# Shaping an antibody against ribonuclease VapC3

The antibody Fv studied here covers a surface of ribonuclease VapC3 built from two stretches of helix and loop, where hydrophobic side chains lie among many acidic ones. All structures and binding outcomes below come from computation, not measurement.

Target: MNCVVDASVAAKWFFEEEHTDEALLLLDIGNELHTPDLLLIEFDSILCKRIRREEISEEEGEVIRDAIRSVPVQSHPSGDLLDAAFYLANRTRRSIYDCIYLALAMLLDGRMVTADRRFYDGVQGGLAEKCLLWVGDLV

Starting design: VH: QVQLVQSGAEVKKPGASVKVSCKASGYSFKYTTINWVRQAPGQGLEWMGDINIKDGEIQYDKKFQGRVTMTRDTSISTAYMELSRLRSDDTAVYYCARKLPGSVLFAGMGVWGQGTTVTVSS VL: DIQMTQSPSFLSASVGDRVTITCRASQGIIMRDAWYQQKPEKAPKRLIYAANILDSGVPSRFSGSGSGTEFTLTISSLQPEDFATYYCQQSRGSSWTFGQGTKLEIK

Predicted complex (target, then binder):
């Protein structure tokens, strides 16, 4: 199955958090994983925040940055997704950044997996509901 | 240069205690977990436990619980492992090793001390 | 506790050979595996973690694979410096465990 992962799921691969086991199962069970290249920007933002909060050192941050680039996830140009993302953002009232992920999931006829509770809850009952999976519902 | 330097070899009698030190250099000691692993002569590796340096949280393997104490002193970037009520089968090389905390995908330990030989004999 | 069973315990091979070492866990370890090389009188050195990620400075002839309960270490073209003992390790359980080791010797 084509699965689109976001930065919240990718963070769980590197930080022991609630649902880390479920997020890691995406790597273990051999799904075809995809992401927009925006992920790397958002992931760097997560790392910088954790460094500022003294949760990790700069050394650990650099090691994790190198490792995410070695995880077997197919990257897609975010620019190619912008037209669909713009349409989705104006219909769902979610940010353009969130809708780039949704647009990729729809393009691939797949599912986006997220660990962002606020994002997941915000799309329920709308047009994107059926292409979005909560990370905690993975087996 | 990132390294862990351990205290020297020890010879002990049964019933005694041993305290091995592990001094860190070349990195931010605070943001790590120090693990202790031992290896009896001709045998494999055996995990004993770990200590998170930042918050002092400890896990001991059940086999050693009640006999092992792991501590740290952040002012001198040093971790310690003390094993009490020594027996002859505690004769081993004792290693400290660093794990970067909060990094689940980085399984295991990337930086190891040189080892400390502890010999327990009458 | 999660047990790690490593095979073979002993392997004799020639320079240039491809060798494979297998480790089986008693239950799924969810990518919390590592592989180590240990030479006589030396501390272990981590080679691979999370099934297939090479540690920094490890030559590309080393590779890993696996998922669930079965993991492999492969050396694609054996070099003289690769003769050592190899260990797998899991860190999912509350106690971490190692395989019993594989001694790789030159033929």

Numbering is sequential along each chain. Each variant is made from and compared with the reference, the best design so far.

## Variant 1

Problem: Heavy-chain Gly102 in CDR-H3 shares a backbone hydrogen bond with target Phe15, and light-chain Arg32 in CDR-L1 forms salt bridges with target Glu16 and Asp21. What follows from swapping glycine 102 to glutamate and arginine 32 to glutamine?

Solution: Computed binding goes down sharply, and no reliable pose emerges. Adding negative charge while removing positive charge probably suits this acidic surface poorly.

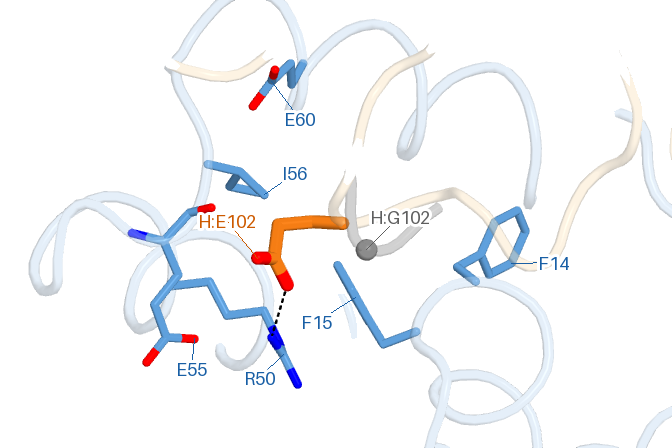
Heavy-chain glycine 102 (gray) to glutamate (orange), with target residues including Phe15 and Glu60 in blue. Only one of the repeated predictions is pictured each time, with dashes for its possible hydrogen bonds; the discussion ignores those that don't recur across predictions.

## Variant 2

Problem: In CDR-H3, heavy-chain Arg98 pairs with target Glu59. How does arginine 98 to serine fare?

Solution: Computed binding goes down. The pose is uncertain, but losing the salt bridge is the likely cause.

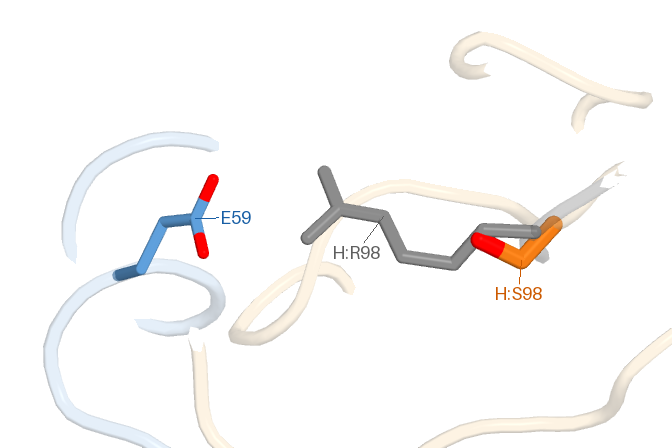
Heavy-chain arginine 98 to serine, overlaid on the earlier pose beside target Glu59.

## Variant 3

Problem: Light-chain Ile30 rests against target Asp21 and Leu24, while Arg92 in CDR-L3 forms a salt bridge with that aspartate. What about isoleucine 30 to leucine with arginine 92 to glycine?

Solution: The pair sends computed binding down and leaves the placement unclear. The missing charge may matter, though neither swap is tested alone.

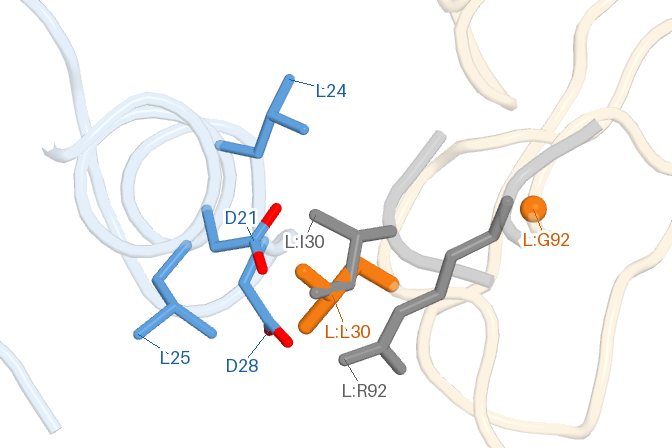
Light-chain isoleucine 30 to leucine and arginine 92 to glycine, with target Asp21 and Leu24.

## Variant 4

Problem: Heavy-chain Leu100 touches target Glu60. Heavy-chain Val104 bonds to the target's Phe14 backbone and meets its Glu16, Thr20 and Leu24. What do leucine 100 to histidine and valine 104 to tryptophan do?

Solution: Computed binding goes far down. No dependable pose is available, so crowding by the bulky tryptophan is only a guess.

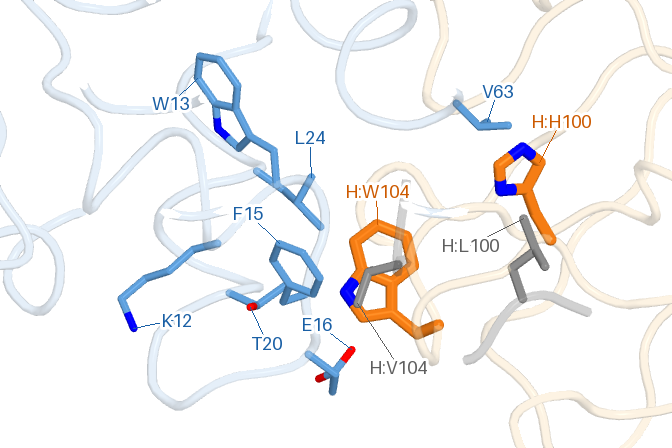
Heavy-chain leucine 100 to histidine and valine 104 to tryptophan, with target Glu16, Thr20, Leu24 and Val63.

## Variant 5

Problem: Heavy-chain Leu100 lies against target Glu60, and light-chain Met31 against target Asp28. What comes of leucine 100 to tyrosine with methionine 31 to arginine?

Solution: Computed binding goes up, making this the reference. Tyr100 keeps the contact and hydrogen-bonds to target Glu59. Arg31 forms a salt bridge with target Asp28 and bonds to the target's Leu27 backbone. Giving these acids polar partners seems to outweigh two hydrogen bonds lost elsewhere.

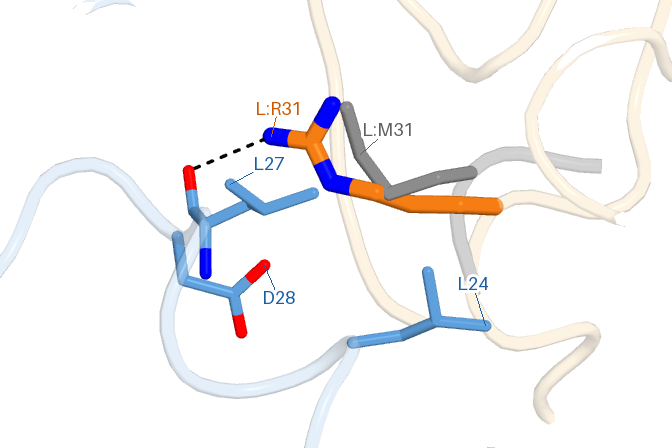
Light-chain methionine 31 to arginine, with target Leu24, Leu27 and Asp28.

## Variant 6

Problem: Heavy-chain Tyr31 in CDR-H1 covers target Glu54, Ile56 and Ser57, and light-chain Arg92 pairs with target Asp21. How do tyrosine 31 to lysine and arginine 92 to tyrosine fare?

Solution: Together they take computed binding down. Lys31 bonds to the target's Glu54 backbone, but heavy-chain Lys54 stops doing so. Tyr92 only grazes target Asp21, so the broken salt bridge plausibly contributes.

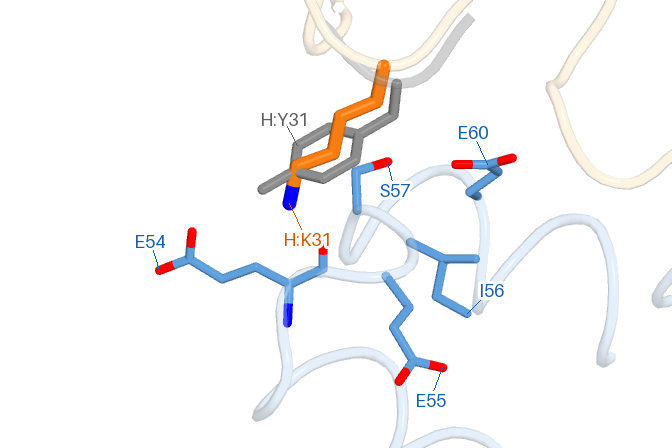
Heavy-chain tyrosine 31 to lysine, with target Glu54, Ile56 and Ser57.

## Variant 7

Problem: What if the only swap is heavy-chain tyrosine 31 to threonine, replacing the ring over target Glu54, Ile56 and Ser57?

Solution: Computed binding goes down. Threonine scarcely reaches target Glu54 and Glu60, and appears too short to cover this loop.

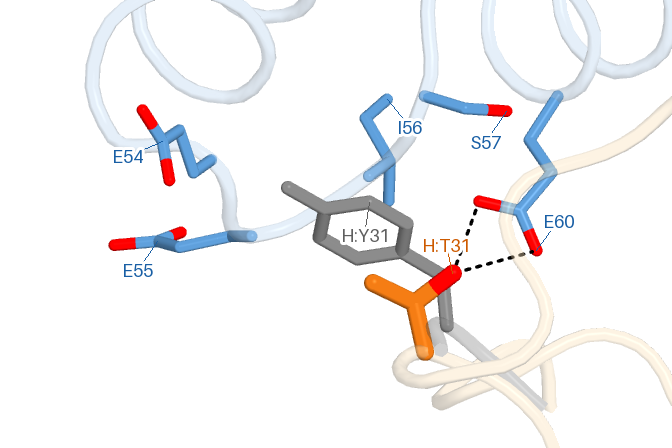
Heavy-chain tyrosine 31 to threonine, with target Glu54, Ile56 and Glu60.

## Variant 8

Problem: Heavy-chain Gly102 makes backbone hydrogen bonds with target Phe15 and Glu16, while light-chain Arg31 holds target Leu27 and Asp28. What follows from glycine 102 to aspartate and arginine 31 to serine?

Solution: Computed binding moves down. Both positions lose their bonds and make only faint contact. The shift toward negative charge probably hurts, and the loop may need glycine's flexibility.

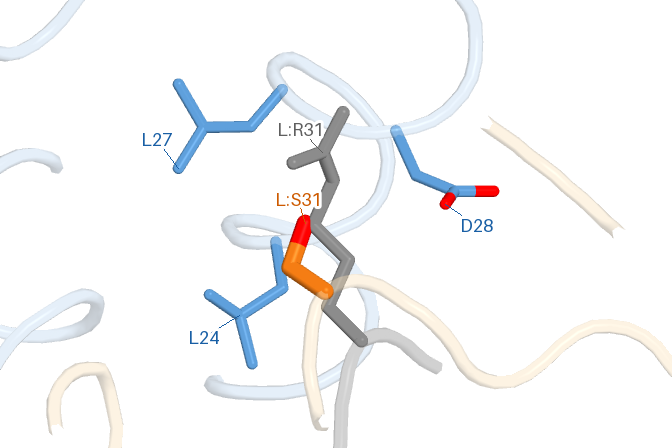
Light-chain arginine 31 to serine, with target Leu24, Leu27 and Asp28.

## Variant 9

Problem: Heavy-chain Tyr31 covers target Glu54, Ile56 and Ser57, and heavy-chain Phe106 meets target Val63, Ile64 and Ala67. What about tyrosine 31 to phenylalanine with phenylalanine 106 to leucine?

Solution: Computed binding goes up, and both swaps join the reference. Phe31 adds target Glu55 to its contacts, while Leu106 retains only target Val63. The ring apparently serves without its hydroxyl, but the credit cannot be divided.

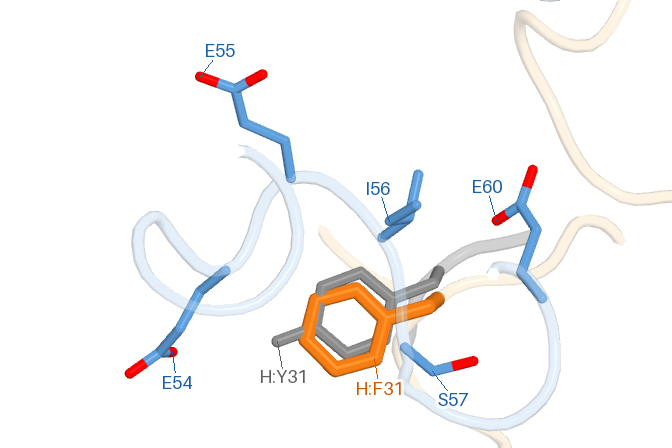
Heavy-chain tyrosine 31 to phenylalanine, with target Glu54 through Ser57.

## Variant 10

Problem: Heavy-chain Tyr27 brushes target Glu59, and light-chain framework Tyr49 brushes target Ala67. What do tyrosine 27 to alanine and tyrosine 49 to arginine do?

Solution: They bring computed binding down. Ala27 has no lasting contact, Arg49 still skims target Ala67, and CDR-H3 contacts shift. None of this clearly explains the drop.

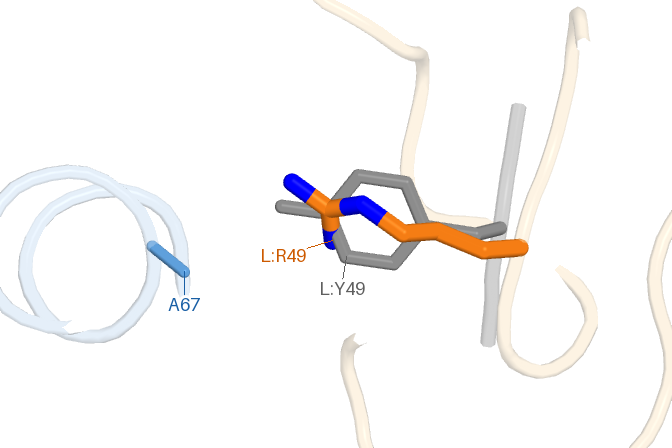
Light-chain tyrosine 49 to arginine, with target Ala67.

## Variant 11

Problem: Heavy-chain Val104 touches target Glu16 and Thr20, while light-chain Asn52 in CDR-L2 has no regular partner. How do valine 104 to isoleucine and asparagine 52 to isoleucine fare?

Solution: Computed binding holds about level, so the reference stays. Ile104 bonds to the target's Phe14 backbone but leaves its Thr20, and Ile52 reaches target Pro72. These changes may offset one another.

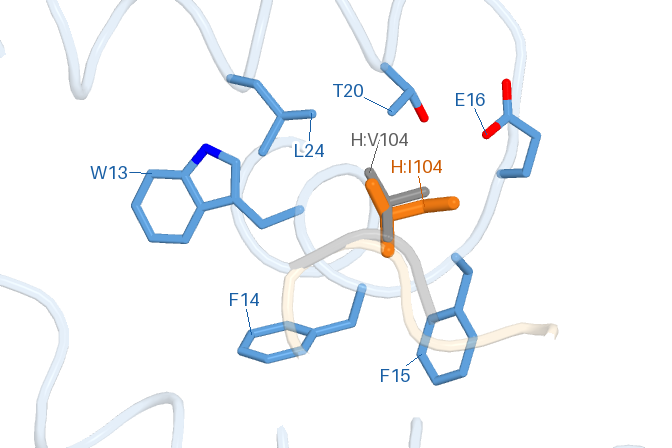
Heavy-chain valine 104 to isoleucine, with target Phe14, Glu16 and Thr20.

## Variant 12

Problem: Heavy-chain Leu106 sits against target Val63, and light-chain Tyr49 grazes target Ala67. What comes of leucine 106 to glutamate with tyrosine 49 to aspartate?

Solution: Computed binding goes down. Neither new residue stays in contact, probably because carboxylates prefer water to this hydrophobic helix face.

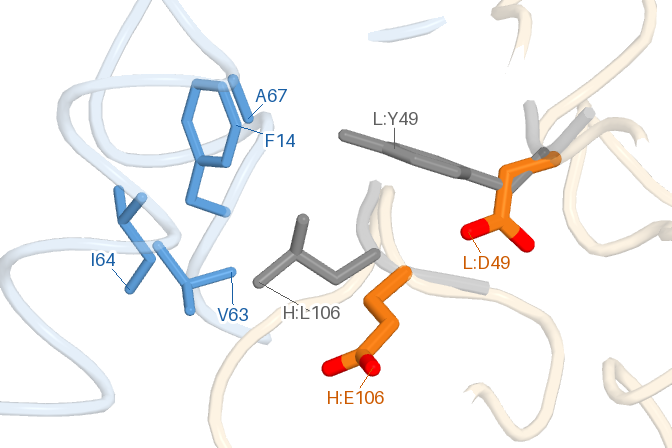
Heavy-chain leucine 106 to glutamate and light-chain tyrosine 49 to aspartate, with target Val63, Ile64 and Ala67.

## Variant 13

Problem: Heavy-chain Ser103 lightly contacts target Phe14, Glu60 and Ile64. What does serine 103 to tyrosine do?

Solution: It sends computed binding down. The tyrosine presses against target Phe15, Ile56, Glu60 and Ile64 and hydrogen-bonds to that glutamate, but light-chain Arg31 loses its salt bridge with target Asp28. Accommodating the ring may disturb the wider fit.

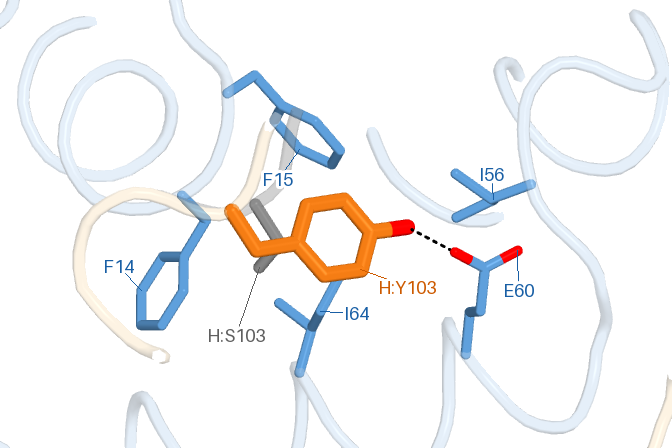
Heavy-chain serine 103 to tyrosine, with target Phe15, Ile56, Glu60 and Ile64.

## Variant 14

Problem: Heavy-chain Val104 leans on target Glu16 and Thr20. How does valine 104 to glycine fare?

Solution: Computed binding goes up, and this becomes the reference. Glycine itself touches little, but heavy-chain Leu105 gains target Leu24 and Leu27, and heavy-chain Leu106 gains target Ile64. Removing the side chain likely lets these leucines settle onto the hydrophobic surface.

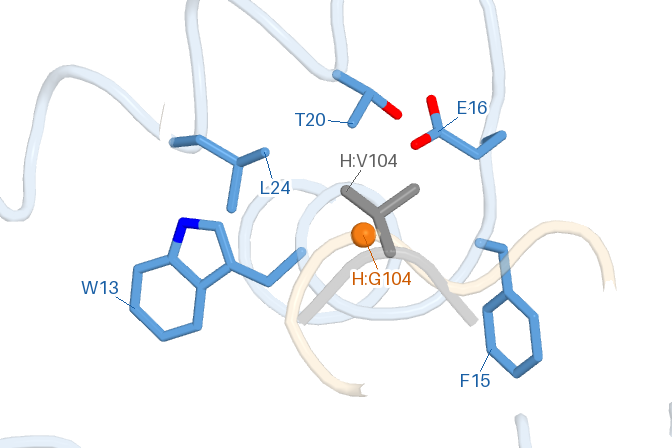
Heavy-chain valine 104 to glycine, with target Trp13, Glu16, Thr20 and Leu24.

## Variant 15

Problem: Heavy-chain Ser103 now skims target Phe14 and Glu16. What about serine 103 to glycine?

Solution: Computed binding is essentially unchanged, and the reference stands. Gly103 bonds to the target's Phe14 backbone and nearby residues add contacts, but heavy-chain Leu106 leaves target Val63, perhaps an even trade.

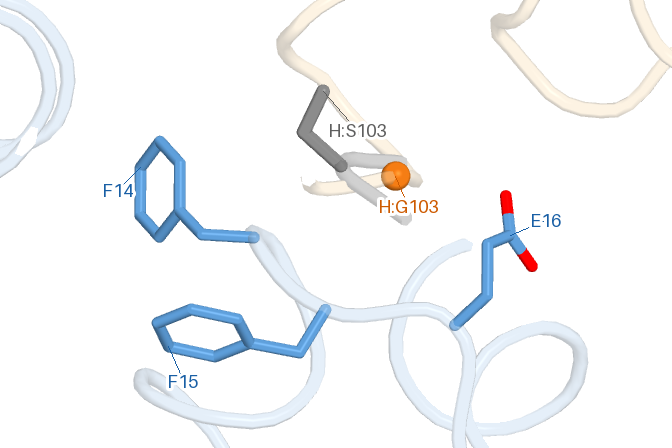
Heavy-chain serine 103 to glycine, with target Phe14, Phe15 and Glu16.

## What the target wants

Variant 14 is the best design, with computed binding far above the start. It carries heavy-chain Phe31, Tyr100, Gly104 and Leu106, plus light-chain Arg31.

Final design: VH: QVQLVQSGAEVKKPGASVKVSCKASGYSFKFTTINWVRQAPGQGLEWMGDINIKDGEIQYDKKFQGRVTMTRDTSISTAYMELSRLRSDDTAVYYCARKYPGSGLLAGMGVWGQGTTVTVSS VL: DIQMTQSPSFLSASVGDRVTITCRASQGIIRRDAWYQQKPEKAPKRLIYAANILDSGVPSRFSGSGSGTEFTLTISSLQPEDFATYYCQQSRGSSWTFGQGTKLEIK

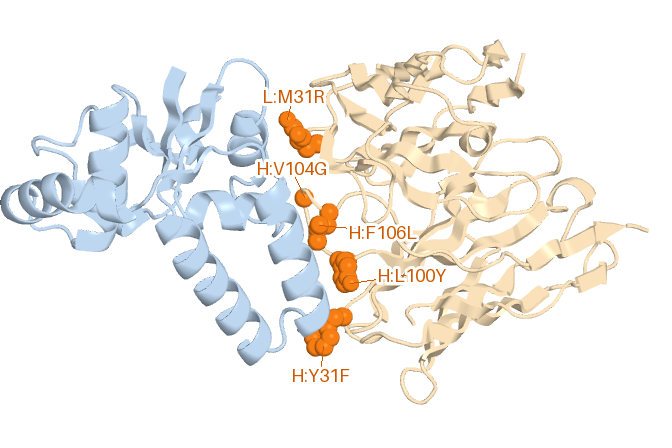
The final complex, with the target pale blue, the binder pale orange and the changed side chains as orange spheres.

The predictions favor a hydrophobic center, with heavy-chain Leu105 on target Trp13, Phe14, Leu24 and Leu27, and heavy-chain Leu106 on target Phe14, Val63 and Ile64. In the heavy chain they also favor small residues at 102 through 104, an aromatic ring at 31 and possibly tyrosine at 100.

Around that center, they favor positive charges. Heavy-chain Lys30 and Arg98 meet target Glu54 and Glu59, while light-chain Arg31, Arg32 and Arg92 together engage target Asp28, Glu16 and Asp21. The predictions argue against removing these arginines, adding acids at the interface or placing large rings at heavy-chain 103 and 104, though much of that evidence comes from paired swaps.